Nanobody replacements against a Salinirubrum litoreum DUF6166 protein

The target was a DUF6166 domain-containing protein from Salinirubrum litoreum, possibly a single domain of it.

Target sequence: MYDENPTHRPPLTGYRGRYAHRHAIVERLPDRTRLSPARSRTLRTHSRGFEWGYAGSGPSQLGLAILLDYTRDEAVALDYYQAFTREVITGLDGTWELSTAEIDTVLRALGVTTPNRVTSRTAQERLDG

Its site combined a helical surface, including E87 and much of T100 to A109, with neighboring strands and loops. The binder was a nanobody, numbered sequentially along its chain.

Starting nanobody: QVQLQESGGGLEQPGGSLRLSCATSGVTGDIGGTGWYRQAPGKQRELVATFFSTGRTYYADFVEGRFTISRDNAKNTVYLQMNGLRPEDTAVYYCHALVRVPGSDGNVDYWGQGTQVTVSS

Predicted complex (target, then binder):
Amino acid sequence: MYDENPTHRPPLTGYRGRYAHRHAIVERLPDRTRLSPARSRTLRTHSRGFEWGYAGSGPSQLGLAILLDYTRDEAVALDYYQAFTREVITGLDGTWELSTAEIDTVLRALGVTTPNRVTSRTAQERLDG
Amino acid sequence: QVQLQESGGGLEQPGGSLRLSCATSGVTGDIGGTGWYRQAPGKQRELVATFFSTGRTYYADFVEGRFTISRDNAKNTVYLQMNGLRPEDTAVYYCHALVRVPGSDGNVDYWGQGTQVTVSS
């Protein structure tokens, strides 16, 4: 097993949601580490666990958890997770995958400057406009 | 190598229509969305519309229902149908895609060369 230290893990490519024995499980990709509700629940509690595919407390908890995990920015996560949930989480079904490109595309449409690696300066200039 | 090939710009009268096309090729990662930005002289580039990989669409408020974005999956092509054109729609329209590239720790922006849309007043 590779070291779980962020500096040694493969770069995040997305998230995967599935059910195992009727429990919702969300994992980071590609390393398949579990995304726990714990950190997002500490920031703002909506639900004990994750759900998706409708508007409600489980989906809100998932939207917050994904944004908090992805952006590593509590203020951004709190400011945008409800809109992110409406645009993304409510449309998920069954087993799903959600890439970082999909997350960033939605965040940019919501007016958020994405915090991940940018290989082109023009992306930042466009977001500032 | 990712390439975006735009077409469909031109000169129109107010109230007229144009359809922009953007064909994508060479993608080896996950596309998050494909869409258009526009830039008028002296103004900043602004998002017009995006077709998310999820099938959802986004339109800037100024579109006001006049434009429709769609995707032909068989051709890897995204279209922007522009109806009810106004002089203020005059701009260079750039196709844009955001892609998760394998082996990268971030997403990469790809841009087309731009196509001029001119609506005479």

Initially, the nanobody's CDR2 lay against target E87, E102, T105, V106 and A109, while CDR3 reached T13, T100, A101, D104, R108 and R117. All structures and binding outcomes here came from computation, not experiment. Each trial made replacements in the parent sequence, the best nanobody up to that point.

In trial 1, N107Y in CDR3 was expected to help greatly and was carried forward. The asparagine had hydrogen-bonded to target T100, A101 and D104. The tyrosine gave up those bonds, packed on A101 and formed a backbone hydrogen bond with R117. The pose shifted, bringing binder F52 and T54 against target E102, so the gain may have reflected a better overall fit.

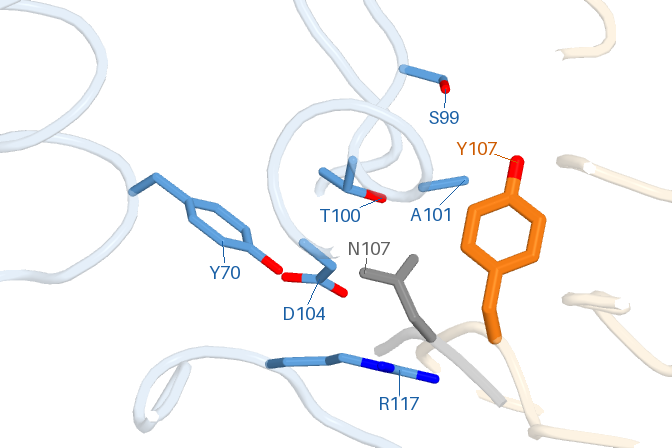
N107Y near target T100, A101, D104 and R117, with the old side chain gray, the new one orange and target residues blue. The close-ups each come from a single predicted structure, whose polar contacts are dashed; some don't hold up in repeat predictions, and the text doesn't count them.

Trial 2, F52Y+D109S, was expected to hurt badly and was dropped. Binder F52 in CDR2 had rested on target A101, E102 and T105, and binder D109 in CDR3 had formed a salt bridge with target R108. No reliable pose emerged, and either the added hydroxyl or the lost charge could have been responsible.

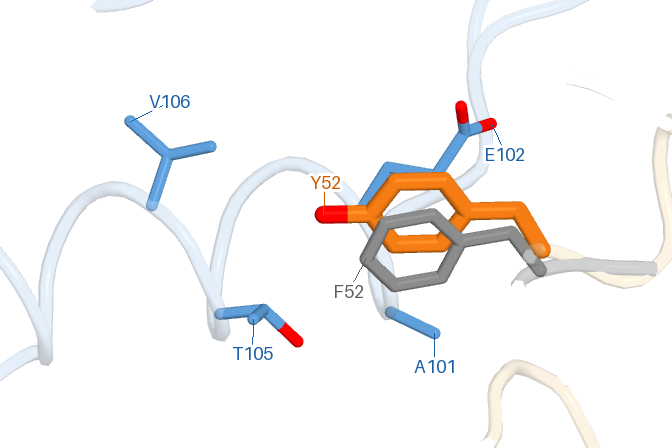
F52Y with target A101, E102, T105 and V106.

T54S+Y58F, both in CDR2, was expected to help in trial 3 and gave the next parent sequence. Serine kept the hydrogen bond to target E102 without threonine's packing, and phenylalanine covered target E87, V106 and A109 as tyrosine had. These contacts did not explain the gain.

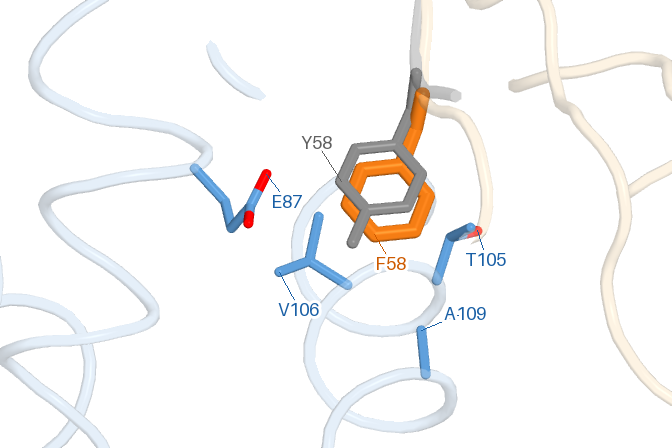
Y58F with target E87, V106 and A109.

For trial 4, F52I+S54A+F58D+L98I was expected to hurt severely and was discarded. It removed both CDR2 rings and the hydroxyl bonded to target E102, and reshaped the CDR3 contact with target A101. No dependable pose remained. An aspartate facing target E87 might have been repelled, but no single cause could be separated.

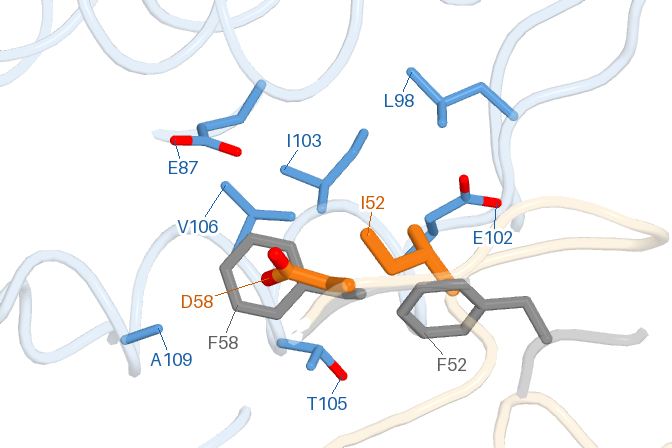
F58D and F52I overlaid on the parent's pose, near target E87, E102, T105 and V106.

Trial 5 combined G33A+T50S+L98Y+D109E, which was expected to help and became the parent sequence. Binder Y98 reached target D104 as well as A101, and the longer E109 kept the salt bridge to target R108. Binder A33 in CDR1 newly grazed target A101 and T105, while S50 only brushed T105, as threonine had. The pose shifted, and framework Y37 met target R108. Broader coverage of the helix plausibly mattered, though the credit belonged to the set.

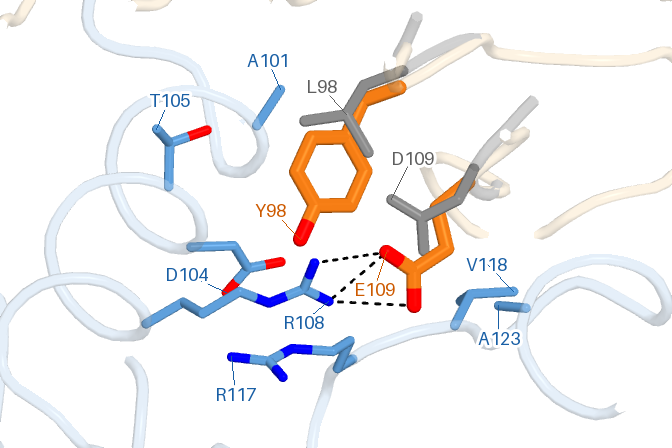
L98Y and D109E with target A101, D104, T105 and R108.

D105T, in trial 6, was expected to make little difference and was not kept. Both side chains at this CDR3 position packed on target P11, a contact that apparently needed no charge.

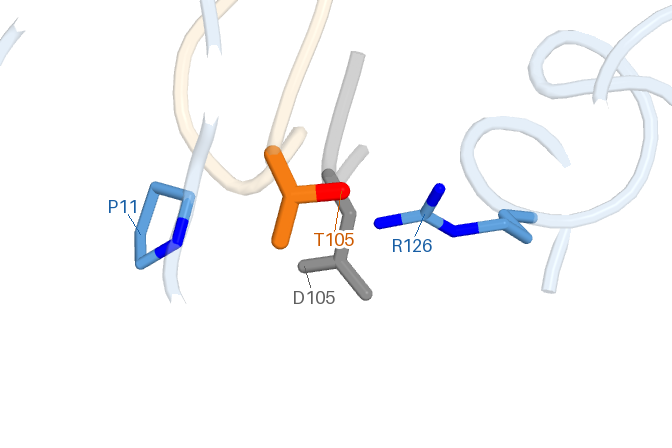
D105T with target P11 and R126.

In trial 7, F58Q was expected to be about neutral, so the parent sequence stood. Glutamine retained contact with target V106 but lost E87 and A109, while binder Y107 gained target T13. The ring therefore seemed dispensable.

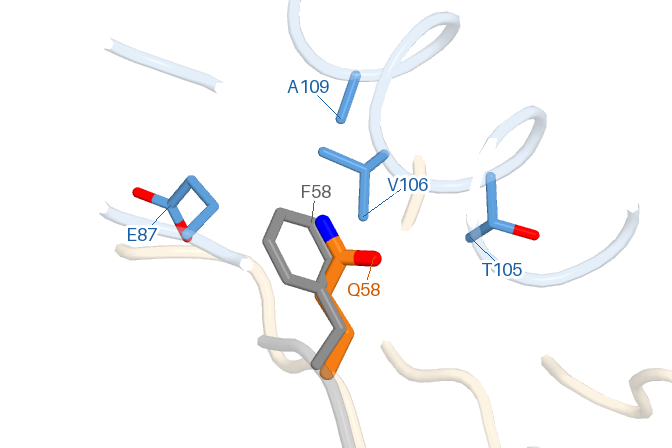
F58Q with target E87, V106 and A109.

Trial 8, S54N+T57G, was expected to hurt and was set aside. Asparagine kept the hydrogen bond to target E102 and added one to the backbone of target E97, while binder position 57 had no steady contact before or after. The contacts did not account for the loss, although glycine may have loosened CDR2.

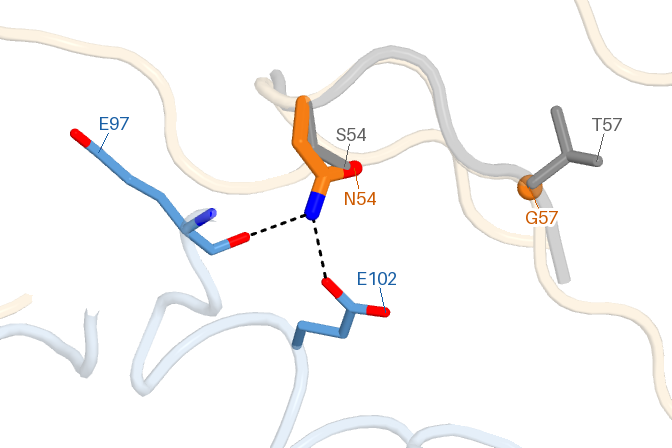
S54N and T57G with target E97 and E102.

F52M+R56S+R100E+Y110I was expected to hurt greatly in trial 9 and was rejected. Besides losing the F52 ring, the binder lost R56, which had formed a salt bridge with target E102 and a hydrogen bond to the E97 backbone. The charge beside target T13 was also reversed, while binder Y110 had made no lasting contact. Without a credible pose, the effects could not be untangled.

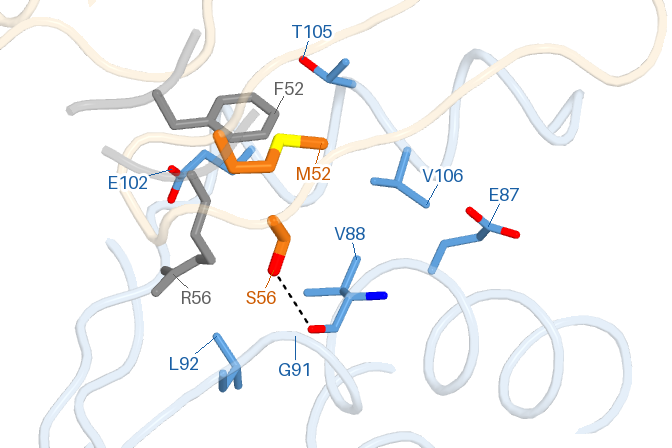
R56S and F52M with target E87, L92, E102 and T105.

In trial 10, G32N+S54I was expected to hurt badly and was not retained. Isoleucine could not replace serine's hydrogen bond to target E102 and only grazed E97 and E102. In CDR1, glycine had brushed target S99 and A101, whereas asparagine brushed only A101. The pose shifted, perhaps through the lost bond or the added bulk.

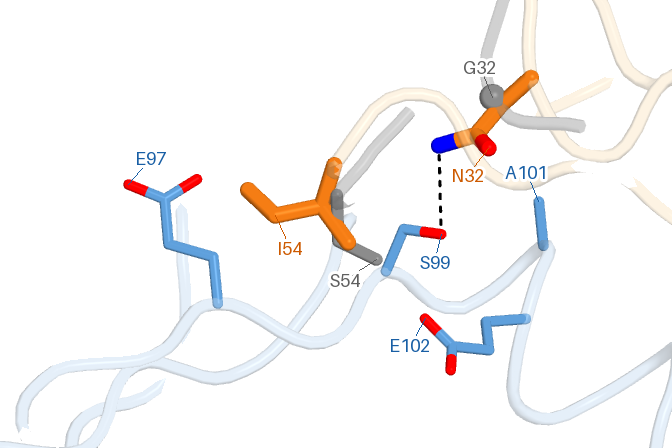
S54I and G32N with target E97, S99, A101 and E102.

Trial 11, D105I, was expected to neither help nor hurt and was left out. Isoleucine traded packing on target P11 for glancing contacts with L12, T13 and V118, again suggesting a tolerant position.

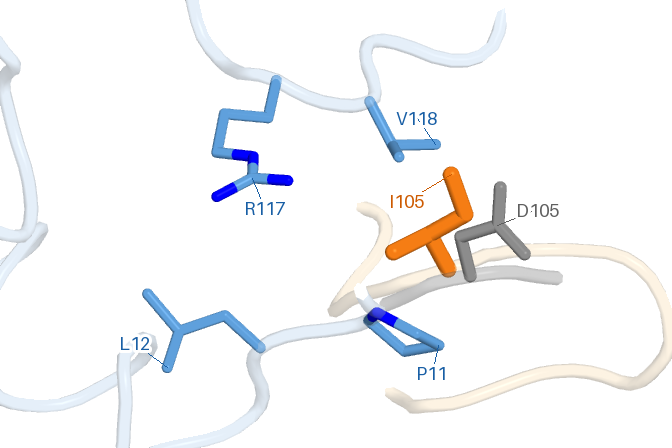
D105I with target P11, L12 and V118.

The reversal F58Y in trial 12 was expected to change little, and phenylalanine stayed. Both rings packed on target E87, V106 and A109. This hinted that T54S had supplied the gain in trial 3, although the parent sequence had changed since then.

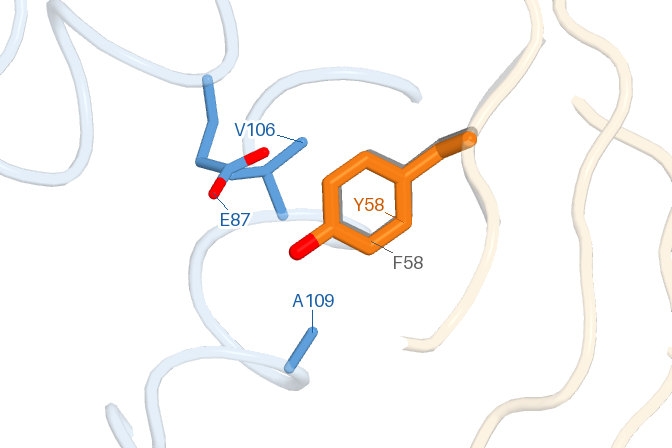
F58Y with target E87, V106 and A109.

In trial 13, F52K was expected to hurt severely and was dropped. Phenylalanine had packed on target E102 and T105, and with lysine no trustworthy pose was found. A possible charge pairing with E102 apparently could not substitute for a flat, nonpolar ring.

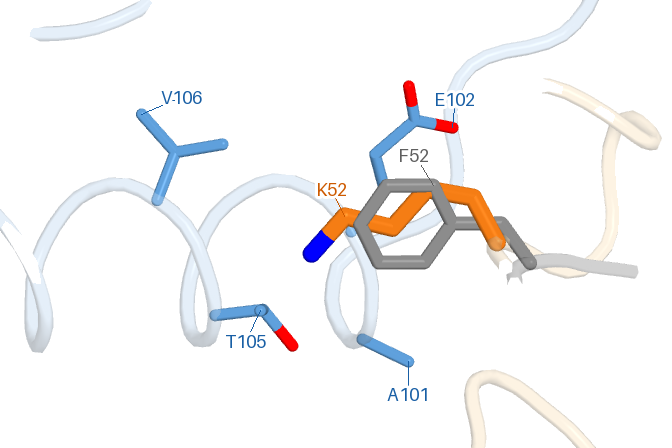
F52K overlaid on the parent's pose, near target A101, E102 and T105.

Y107F+Y110T, trial 14, was expected to leave binding much the same and was not adopted. Phenylalanine packed on target S99 and A101 like tyrosine, and made a backbone hydrogen bond with R117. Binder position 110 still lacked steady contact. The hydroxyl of binder Y107 thus appeared unnecessary.

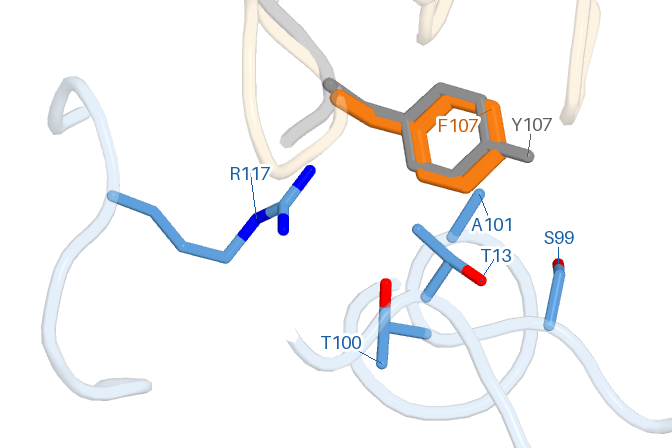
Y107F with target S99, A101 and R117.

Trial 15, F52E+D105Q, was expected to hurt greatly and was discarded. No convincing pose survived. Since binder position 105, beside target P11, had tolerated other replacements, the likelier cause was F52E, which put an acid where the ring had met acidic target E102.

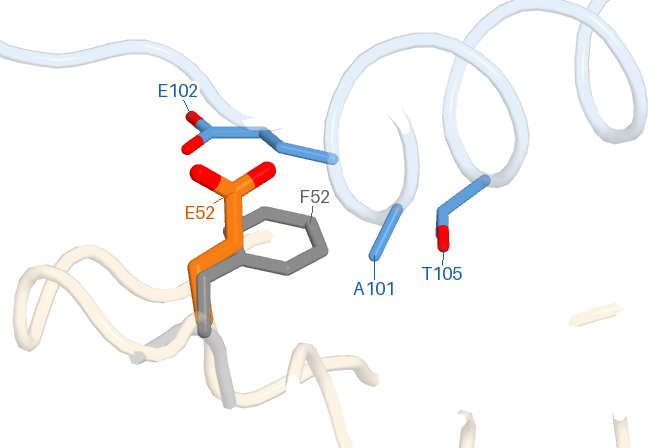
F52E overlaid on the parent's pose, near target A101, E102 and T105.

In trial 16, F52K+R56K+Y107I+Y110K was expected to hurt badly and was rejected. It altered the binder's salt-bridge partner for target E102, removed the ring over target S99 and A101, and gave no reliable pose. F52K alone had already done as much, so little could be learned about the other replacements.

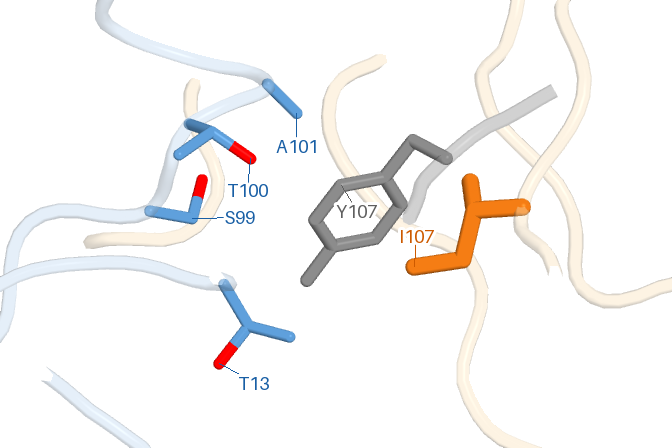
Y107I overlaid on the parent's pose, near target S99, T100 and A101.

For trial 17, S53R+V108I was expected to have little effect and was not kept. Binder position 53 exchanged a faint contact with target S99 for one with E97, and binder position 108 lost its light touch on target V118 and S120. Both seemed peripheral.

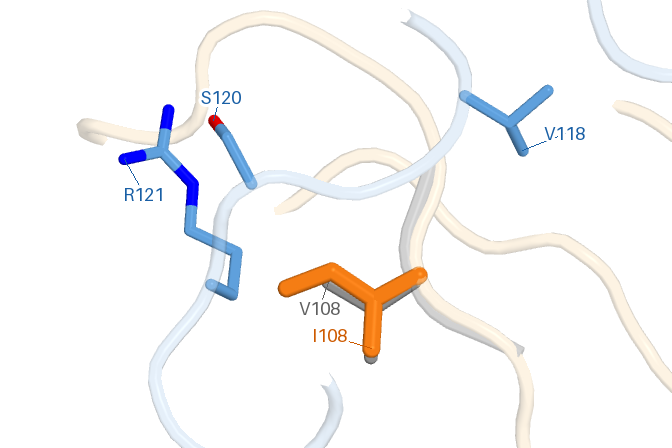
V108I with target V118, S120 and R121.

The best design overall came from trial 5 and carried G33A+T50S+T54S+Y58F+L98Y+Y107's parent replacement N107Y, together with D109E. It had a confidently modelled interface and was predicted to bind far better than the start.

Final nanobody: QVQLQESGGGLEQPGGSLRLSCATSGVTGDIGATGWYRQAPGKQRELVASFFSSGRTFYADFVEGRFTISRDNAKNTVYLQMNGLRPEDTAVYYCHAYVRVPGSDGYVEYWGQGTQVTVSS

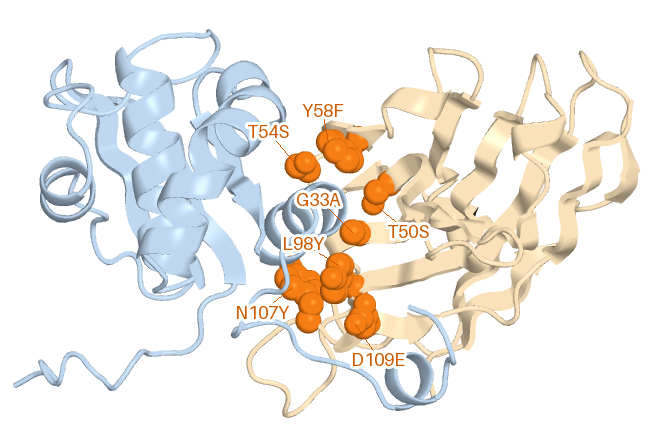
The whole final complex, with the target pale blue, the binder pale orange and side chains differing from the start as orange spheres.

The predictions favored aromatic side chains along the target's helix. Binder F52, against target E102 and T105, looked most important: every variant replacing it lost its pose, although only lysine was tested alone. Binder position 107 favored tyrosine or phenylalanine over target S99 and A101, and binder Y98, introduced as part of a set, covered target A101 and D104.

Around these rings, the favored design met target E102 with a small hydrogen-bonding serine at binder position 54 and an arginine at 56, and met target R108 with an acid at binder position 109. Binder positions 53, 58, 105, 108 and 110 tolerated some variation without predicted gain. The predictions argued against replacing F52, especially with a charged residue, and against the combinations that put a larger side chain at binder position 54 or removed the salt bridges.